The starting design is an 86-residue helical minibinder set against a putative cytochrome c oxidase copper chaperone from Trypanosoma. All structures and binding effects described here are computed predictions, and none is an experimental measurement.

Target sequence: MSSDEVAATGKGKKPACKICCACPAERQARDECTLLKGVEACQKEIGAFYKCLLHEGFSEEEVERLRGSVRSF

Starting binder: NRIEREVMKMLMEIRREVLAGLLSLKELEEAMLNVRRAIYRMVDEELGHILSDEEVDAFIQKLLRMIRMHYIFRRKRVEKIEAARN

Two binder helices form the interface. From helix 2, R36 makes a salt bridge and Y40 a hydrogen bond to target D31. Along helix 3, D53, E54 and D57 pair with target K18, R65 and R27, respectively, while I67, R68 and Y71 gather around target L35 and L36. Each trial mutates the incumbent, the best design so far, and is compared with it.

## Trial 1: R36Q/L64N

Binder R36 lies against target Q28 and pairs with target D31, which binder L64 also contacts. With both replaced by amides, the rank is about the same and the incumbent stays. Q36 hydrogen-bonds to the target D31 backbone, N64 makes little contact, and binder R37 gains a salt bridge to target E32. The new polar contacts may offset those lost.

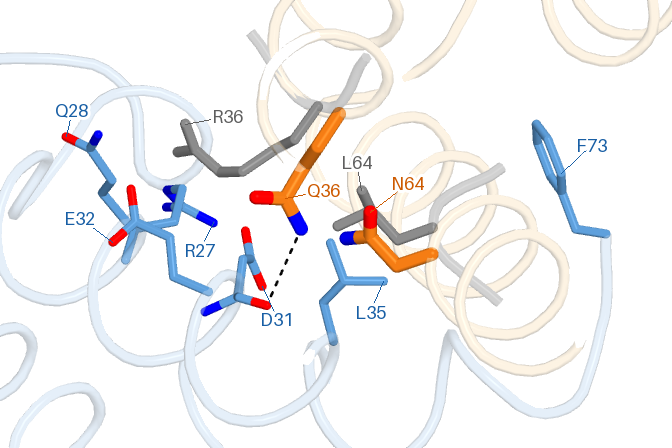
R36Q/L64N near target D31, E32 and L35, with old side chains in gray, new ones in orange and target residues in blue. Only one of the repeated predictions is pictured each time, with dashes for its possible hydrogen bonds; some don't hold up in repeat predictions, and the text doesn't count them.

## Trial 2: D57I/R68W

Binder D57 pairs with target R27 and touches L66, while binder R68 hydrogen-bonds to the target L35 backbone. Computed binding goes down sharply, and no reliable complex is predicted. Losing the salt bridge or adding a bulky indole could each be responsible.

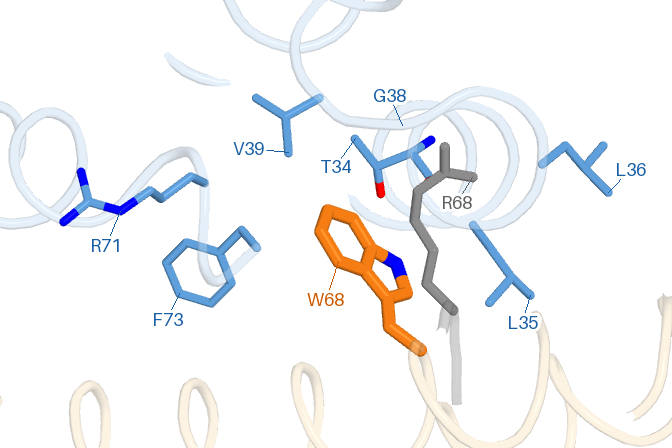
R68W beside target L35, L36 and G38.

## Trial 3: Q61K/I67G

Binder Q61 only brushes the target around R30, D31 and V70, and binder I67 rests on target L35. The variant ranks far lower, with no dependable placement. Lysine may be repelled by target R30, and glycine may loosen helix 3, but the effects cannot be separated.

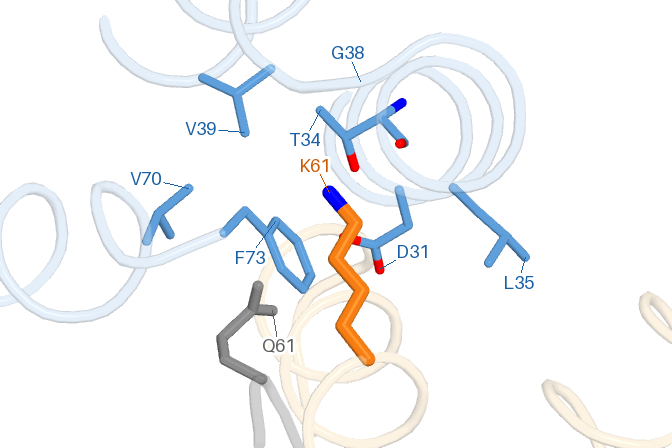
Q61K laid onto the incumbent's pose, near target D31, T34 and V70.

## Trial 4: I72L

Binder I72, on helix 3, has no persistent contact with the target. Computed binding is essentially unchanged, and the mutation is not kept. Leucine also stays clear of the interface, which probably explains the indifference.

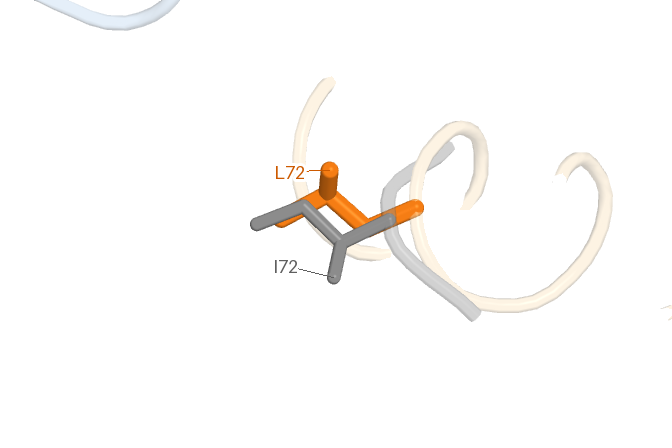
I72L, with no target residue close enough to be drawn.

## Trial 5: I67A

Binder I67 sets its branched side chain against target L35. With alanine there, the design ranks higher and becomes the incumbent. A67 scarcely reaches that leucine, but binder M32 now meets it, D57 adds a salt bridge to target R30, and Q61 hydrogen-bonds to target D31. A small residue that, unlike glycine, favors a helix may let the neighbors settle closer.

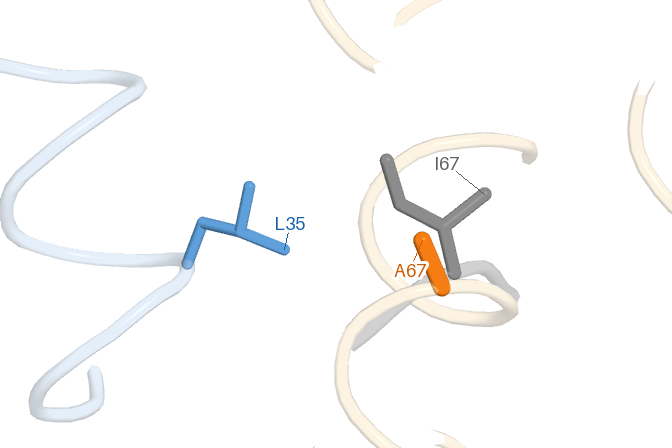
I67A next to target L35.

## Trial 6: R68H

In the incumbent, binder R68 hydrogen-bonds to the backbone of target L35 and L36 and lies against L35 and G38. Computed binding goes up, and histidine is carried forward. H68 keeps the bond to L35 and adds contact with target K37. Binder A58 and L64 gain contacts with target S69 and L35, respectively, while binder L33 leaves target L36. The compact ring may fit this end of the target helix better.

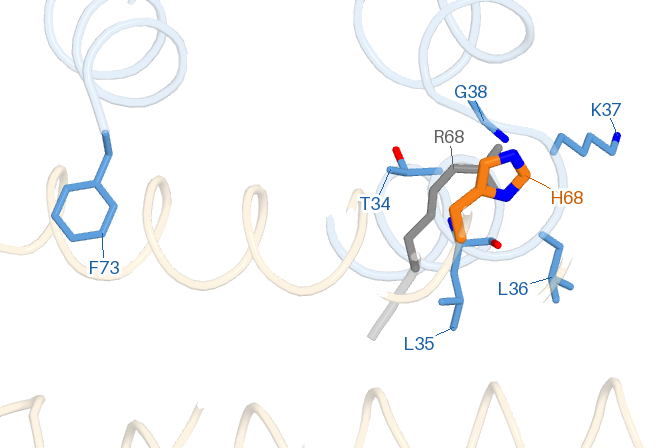
R68H among target L35, K37 and G38.

## Trial 7: E54T

Binder E54 forms a salt bridge with target R65, touches L66 and hydrogen-bonds through its backbone to S69. The threonine variant ranks about level and is set aside. T54 retains only the contact with target L66, suggesting that the salt bridge contributes little on balance.

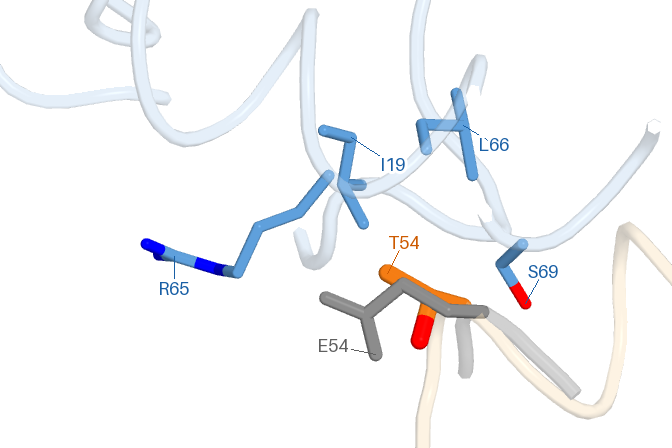
E54T near target R65, L66 and S69.

## Trial 8: E54H/E55A

This pair removes two binder acids: E54, the partner of target R65, and E55, which grazes target S69 and F73. Computed binding goes down steeply, leaving the binder's position uncertain. Since threonine is tolerated at 54, the lost salt bridge alone is an unlikely cause. Histidine's shape or the combined loss of charge may matter more.

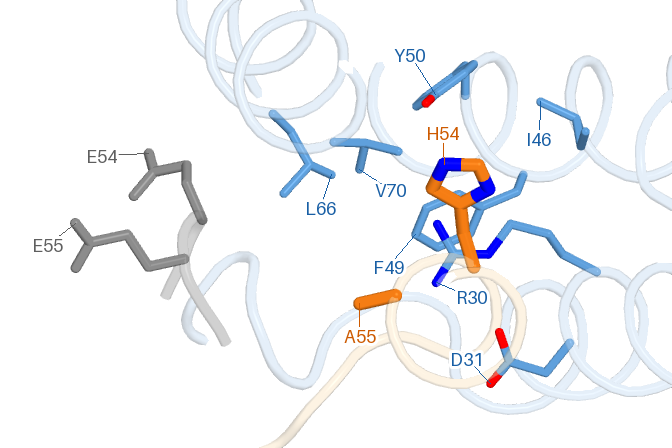
E54H/E55A laid onto the incumbent's pose, with target R30, L66 and V70.

## Trial 9: L64K

Binder L64 sits against target D31 and L35. Lysine ranks far lower, and the prediction settles on no clear complex. Although the nearby aspartate offers a charge partner, a long, charged side chain may be hard to accommodate here. Polarity alone seems an insufficient explanation, given the asparagine tolerated in trial 1.

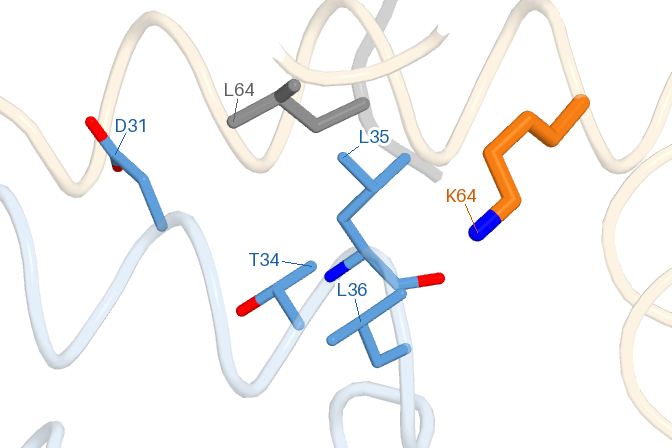
L64K laid onto the incumbent's pose, beside target D31 and L35.

## Trial 10: R65K

Binder R65 makes only glancing contact with target T34, V39 and V70. Computed binding holds steady, so the incumbent remains. K65 still skims T34 and V70, although binder E54 loses its backbone bond to target S69. One flexible cation appears to serve as well as the other.

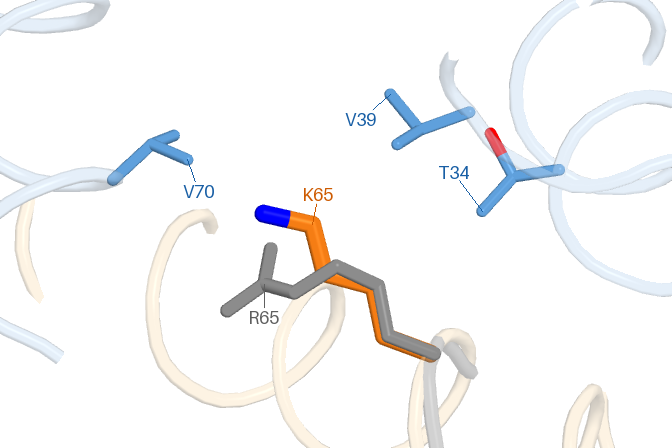
Binder R65K near target T34, V39 and V70.

## Trial 11: L64F/Y71N

Binder L64 contacts target D31 and L35, and binder Y71 covers target L36. The double mutant ranks much lower and cannot be placed reliably. Phenylalanine may crowd the interface, asparagine may leave target L36 uncovered, or both.

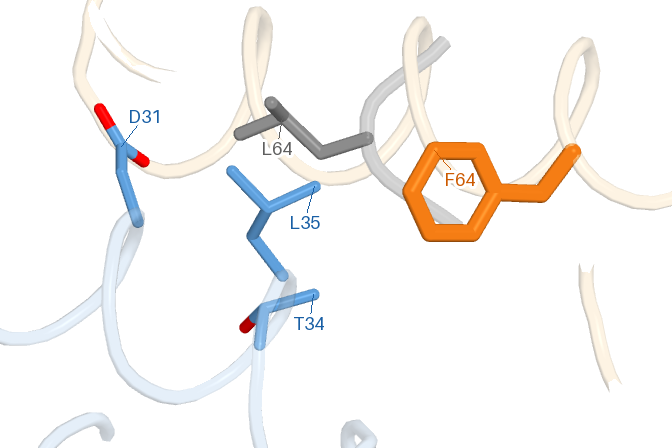
L64F laid onto the incumbent's pose, by target D31, T34 and L35.

## Trial 12: Q61H

Binder Q61 lies against target R30 and V70 and hydrogen-bonds to D31. Computed binding goes down. H61 keeps the packing but bonds to target T34 instead, and the backbone bond from binder E54 to target S69 disappears. The amide's bond to a charged aspartate is plausibly worth more than its replacement.

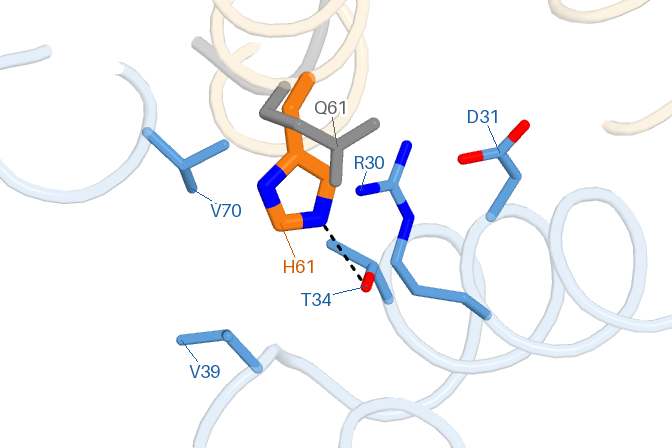
Q61H among target R30, D31, T34 and V70.

## Trial 13: D53Q/H68F

Binder D53 touches target I19 and C20, while binder H68 bonds to the target L35 backbone. The result ranks far lower, without a well-defined binding mode. A phenylalanine side chain cannot donate that hydrogen bond, though the charge lost at 53 could also be responsible.

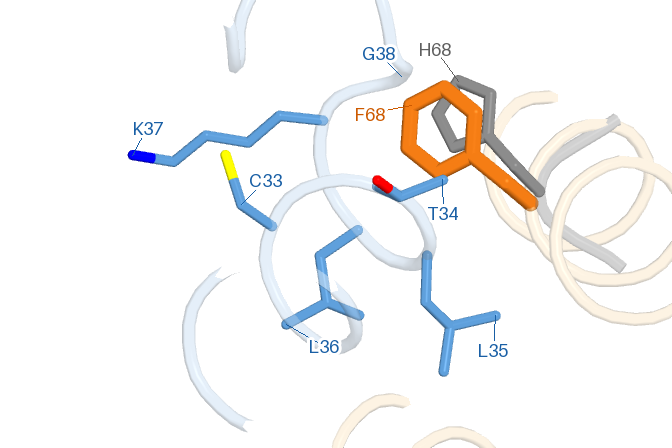
H68F laid onto the incumbent's pose, near target L35, K37 and G38.

## Trial 14: M32L

Binder M32 reaches from helix 2 to target L35. With leucine in its place, computed binding goes down. The new side chain meets the same target residue, so the contacts do not explain the loss.

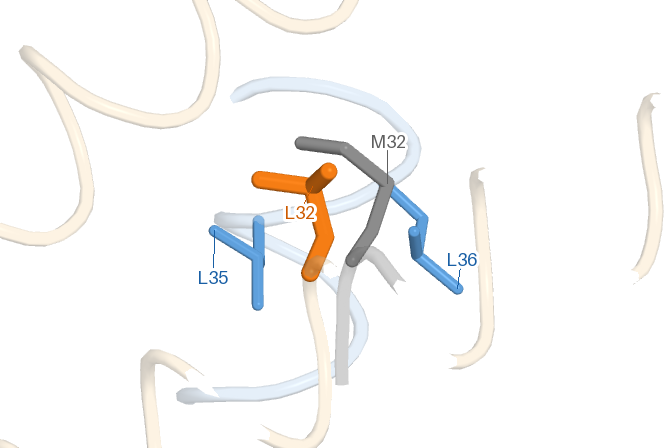
M32L beside target L35 and L36.

## Trial 15: R65P

Binder R65 sits within helix 3, lightly touching target T34, V39 and V70. Proline ranks far lower. It keeps only a faint contact with V39, while binder E54 loses its bond to target S69 and binder L64 leaves target L35. Lacking a backbone NH, proline probably distorts a helix that lysine preserves.

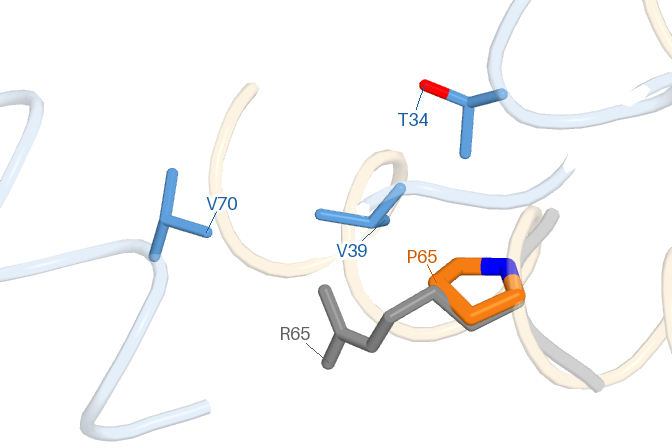
Binder R65P near target T34, V39 and V70.

## Trial 16: E29W

Binder E29, on helix 2, leans on target L36. The tryptophan variant ranks lower. Despite its large nonpolar surface, W29 hardly meets the leucine, suggesting that the rigid ring cannot lie where flexible glutamate does.

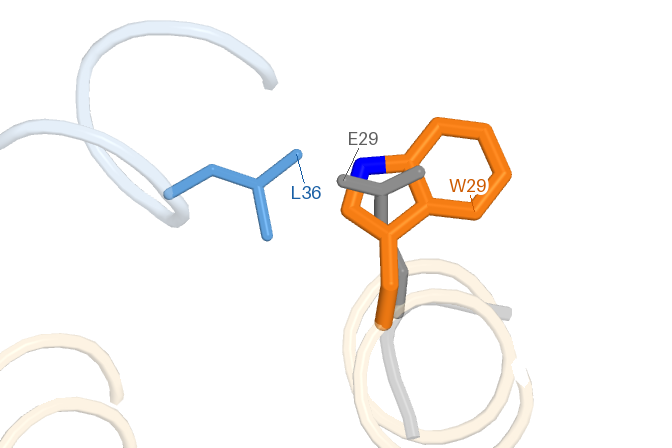
E29W next to target L36.

## Trial 17: E29L/A58L

Binder E29 contacts target L36, and binder A58 nestles against target S69, V70 and F73. Computed binding goes down greatly, and no trustworthy arrangement emerges. Leucine may overfill the space around 58, but the mutation at 29 may share the blame.

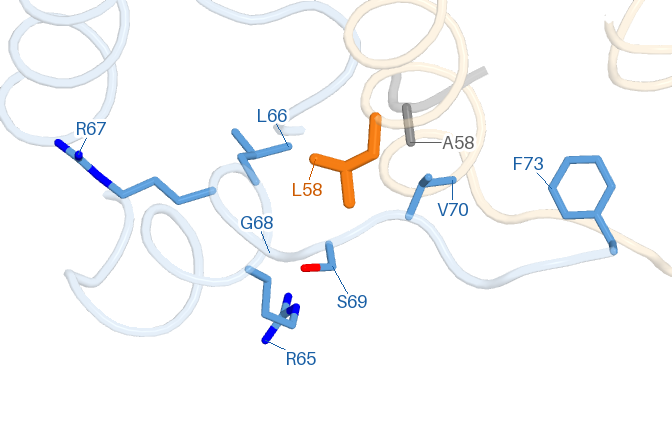
A58L near target S69, V70 and F73.

## Trial 18: D44H

Binder D44, on helix 2, makes no lasting target contact. Histidine ranks higher and joins the incumbent. H44 just reaches target C20 and C21, while binder E54 and L64 lose packing against target R65 and L35, respectively. These contacts do not clearly explain the gain, though a largely neutral ring may suit the cysteine loop better than an acid.

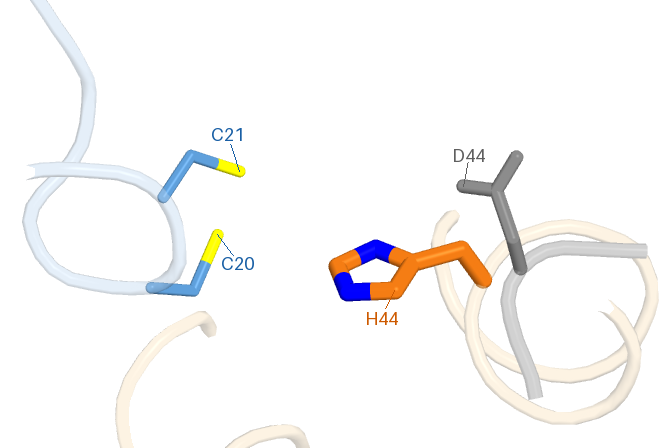
D44H beside target C20 and C21.

## Trial 19: Y40V/F59Y

Binder Y40 lies against target R27 and hydrogen-bonds to D31, and binder F59 meets target F73. Computed binding goes up, and both mutations are kept. V40 has only slight contact with D31, and Y59 stays on F73. Binder H44 now rests on target C20, and binder E54 on target I19. The smaller valine may let the binder approach this loop, but neither mutation is tested alone.

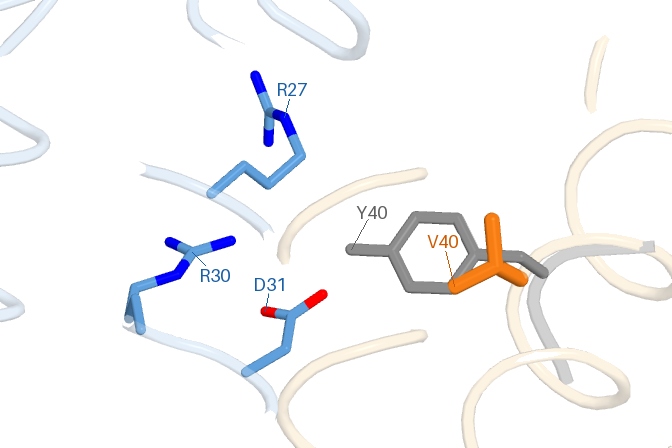
Y40V near target R27, R30 and D31.

## The best design and what the target favors

The best design carries Y40V/D44H/F59Y/I67A/R68H. It ranks far higher than the start, and its interface is predicted with confidence.

Final binder: NRIEREVMKMLMEIRREVLAGLLSLKELEEAMLNVRRAIVRMVHEELGHILSDEEVDAYIQKLLRMAHMHYIFRRKRVEKIEAARN

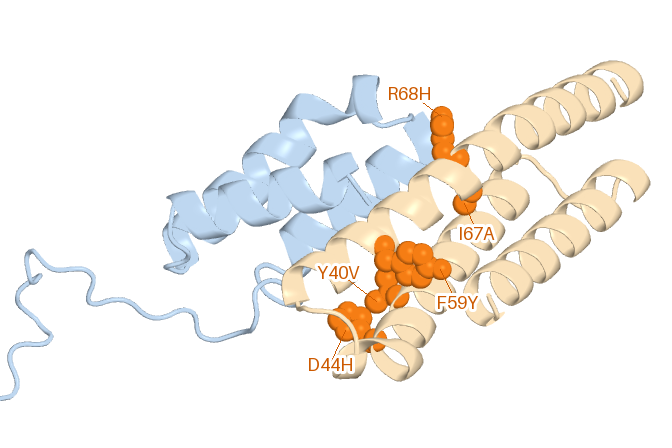
The final complex, with the target in pale blue, the binder in pale orange and side chains that differ from the start as orange spheres.

At the charged center of the site, the predictions favor a binder with an acid at 57 facing target R27 and R30, and glutamine at 61 bonding to target D31. Binder R36 and E54 add salt bridges that appear replaceable. Around target L35 and L36, the favored binder residues are methionine at 32, leucine at 64, a small alanine at 67, a hydrogen-bonding histidine at 68 and tyrosine at 71. Alanine at 58 and an aromatic ring at 59 meet target F73, and histidine at 44 meets the target's cysteine loop. The evidence for binder positions 36, 40, 57, 58, 59 and 71 comes only from paired mutations and is less certain.

The predictions disfavor proline at binder position 65, lysine at 64, histidine at 61, leucine at 32 and tryptophan at 29. More tentatively, they argue against glycine at 67, added bulk at 58 or 64, large hydrophobic rings at 68, and removing both acids at 54 and 55. Overall, they favor intact helices with closely fitting side chains and well-placed polar groups over extra hydrophobic bulk.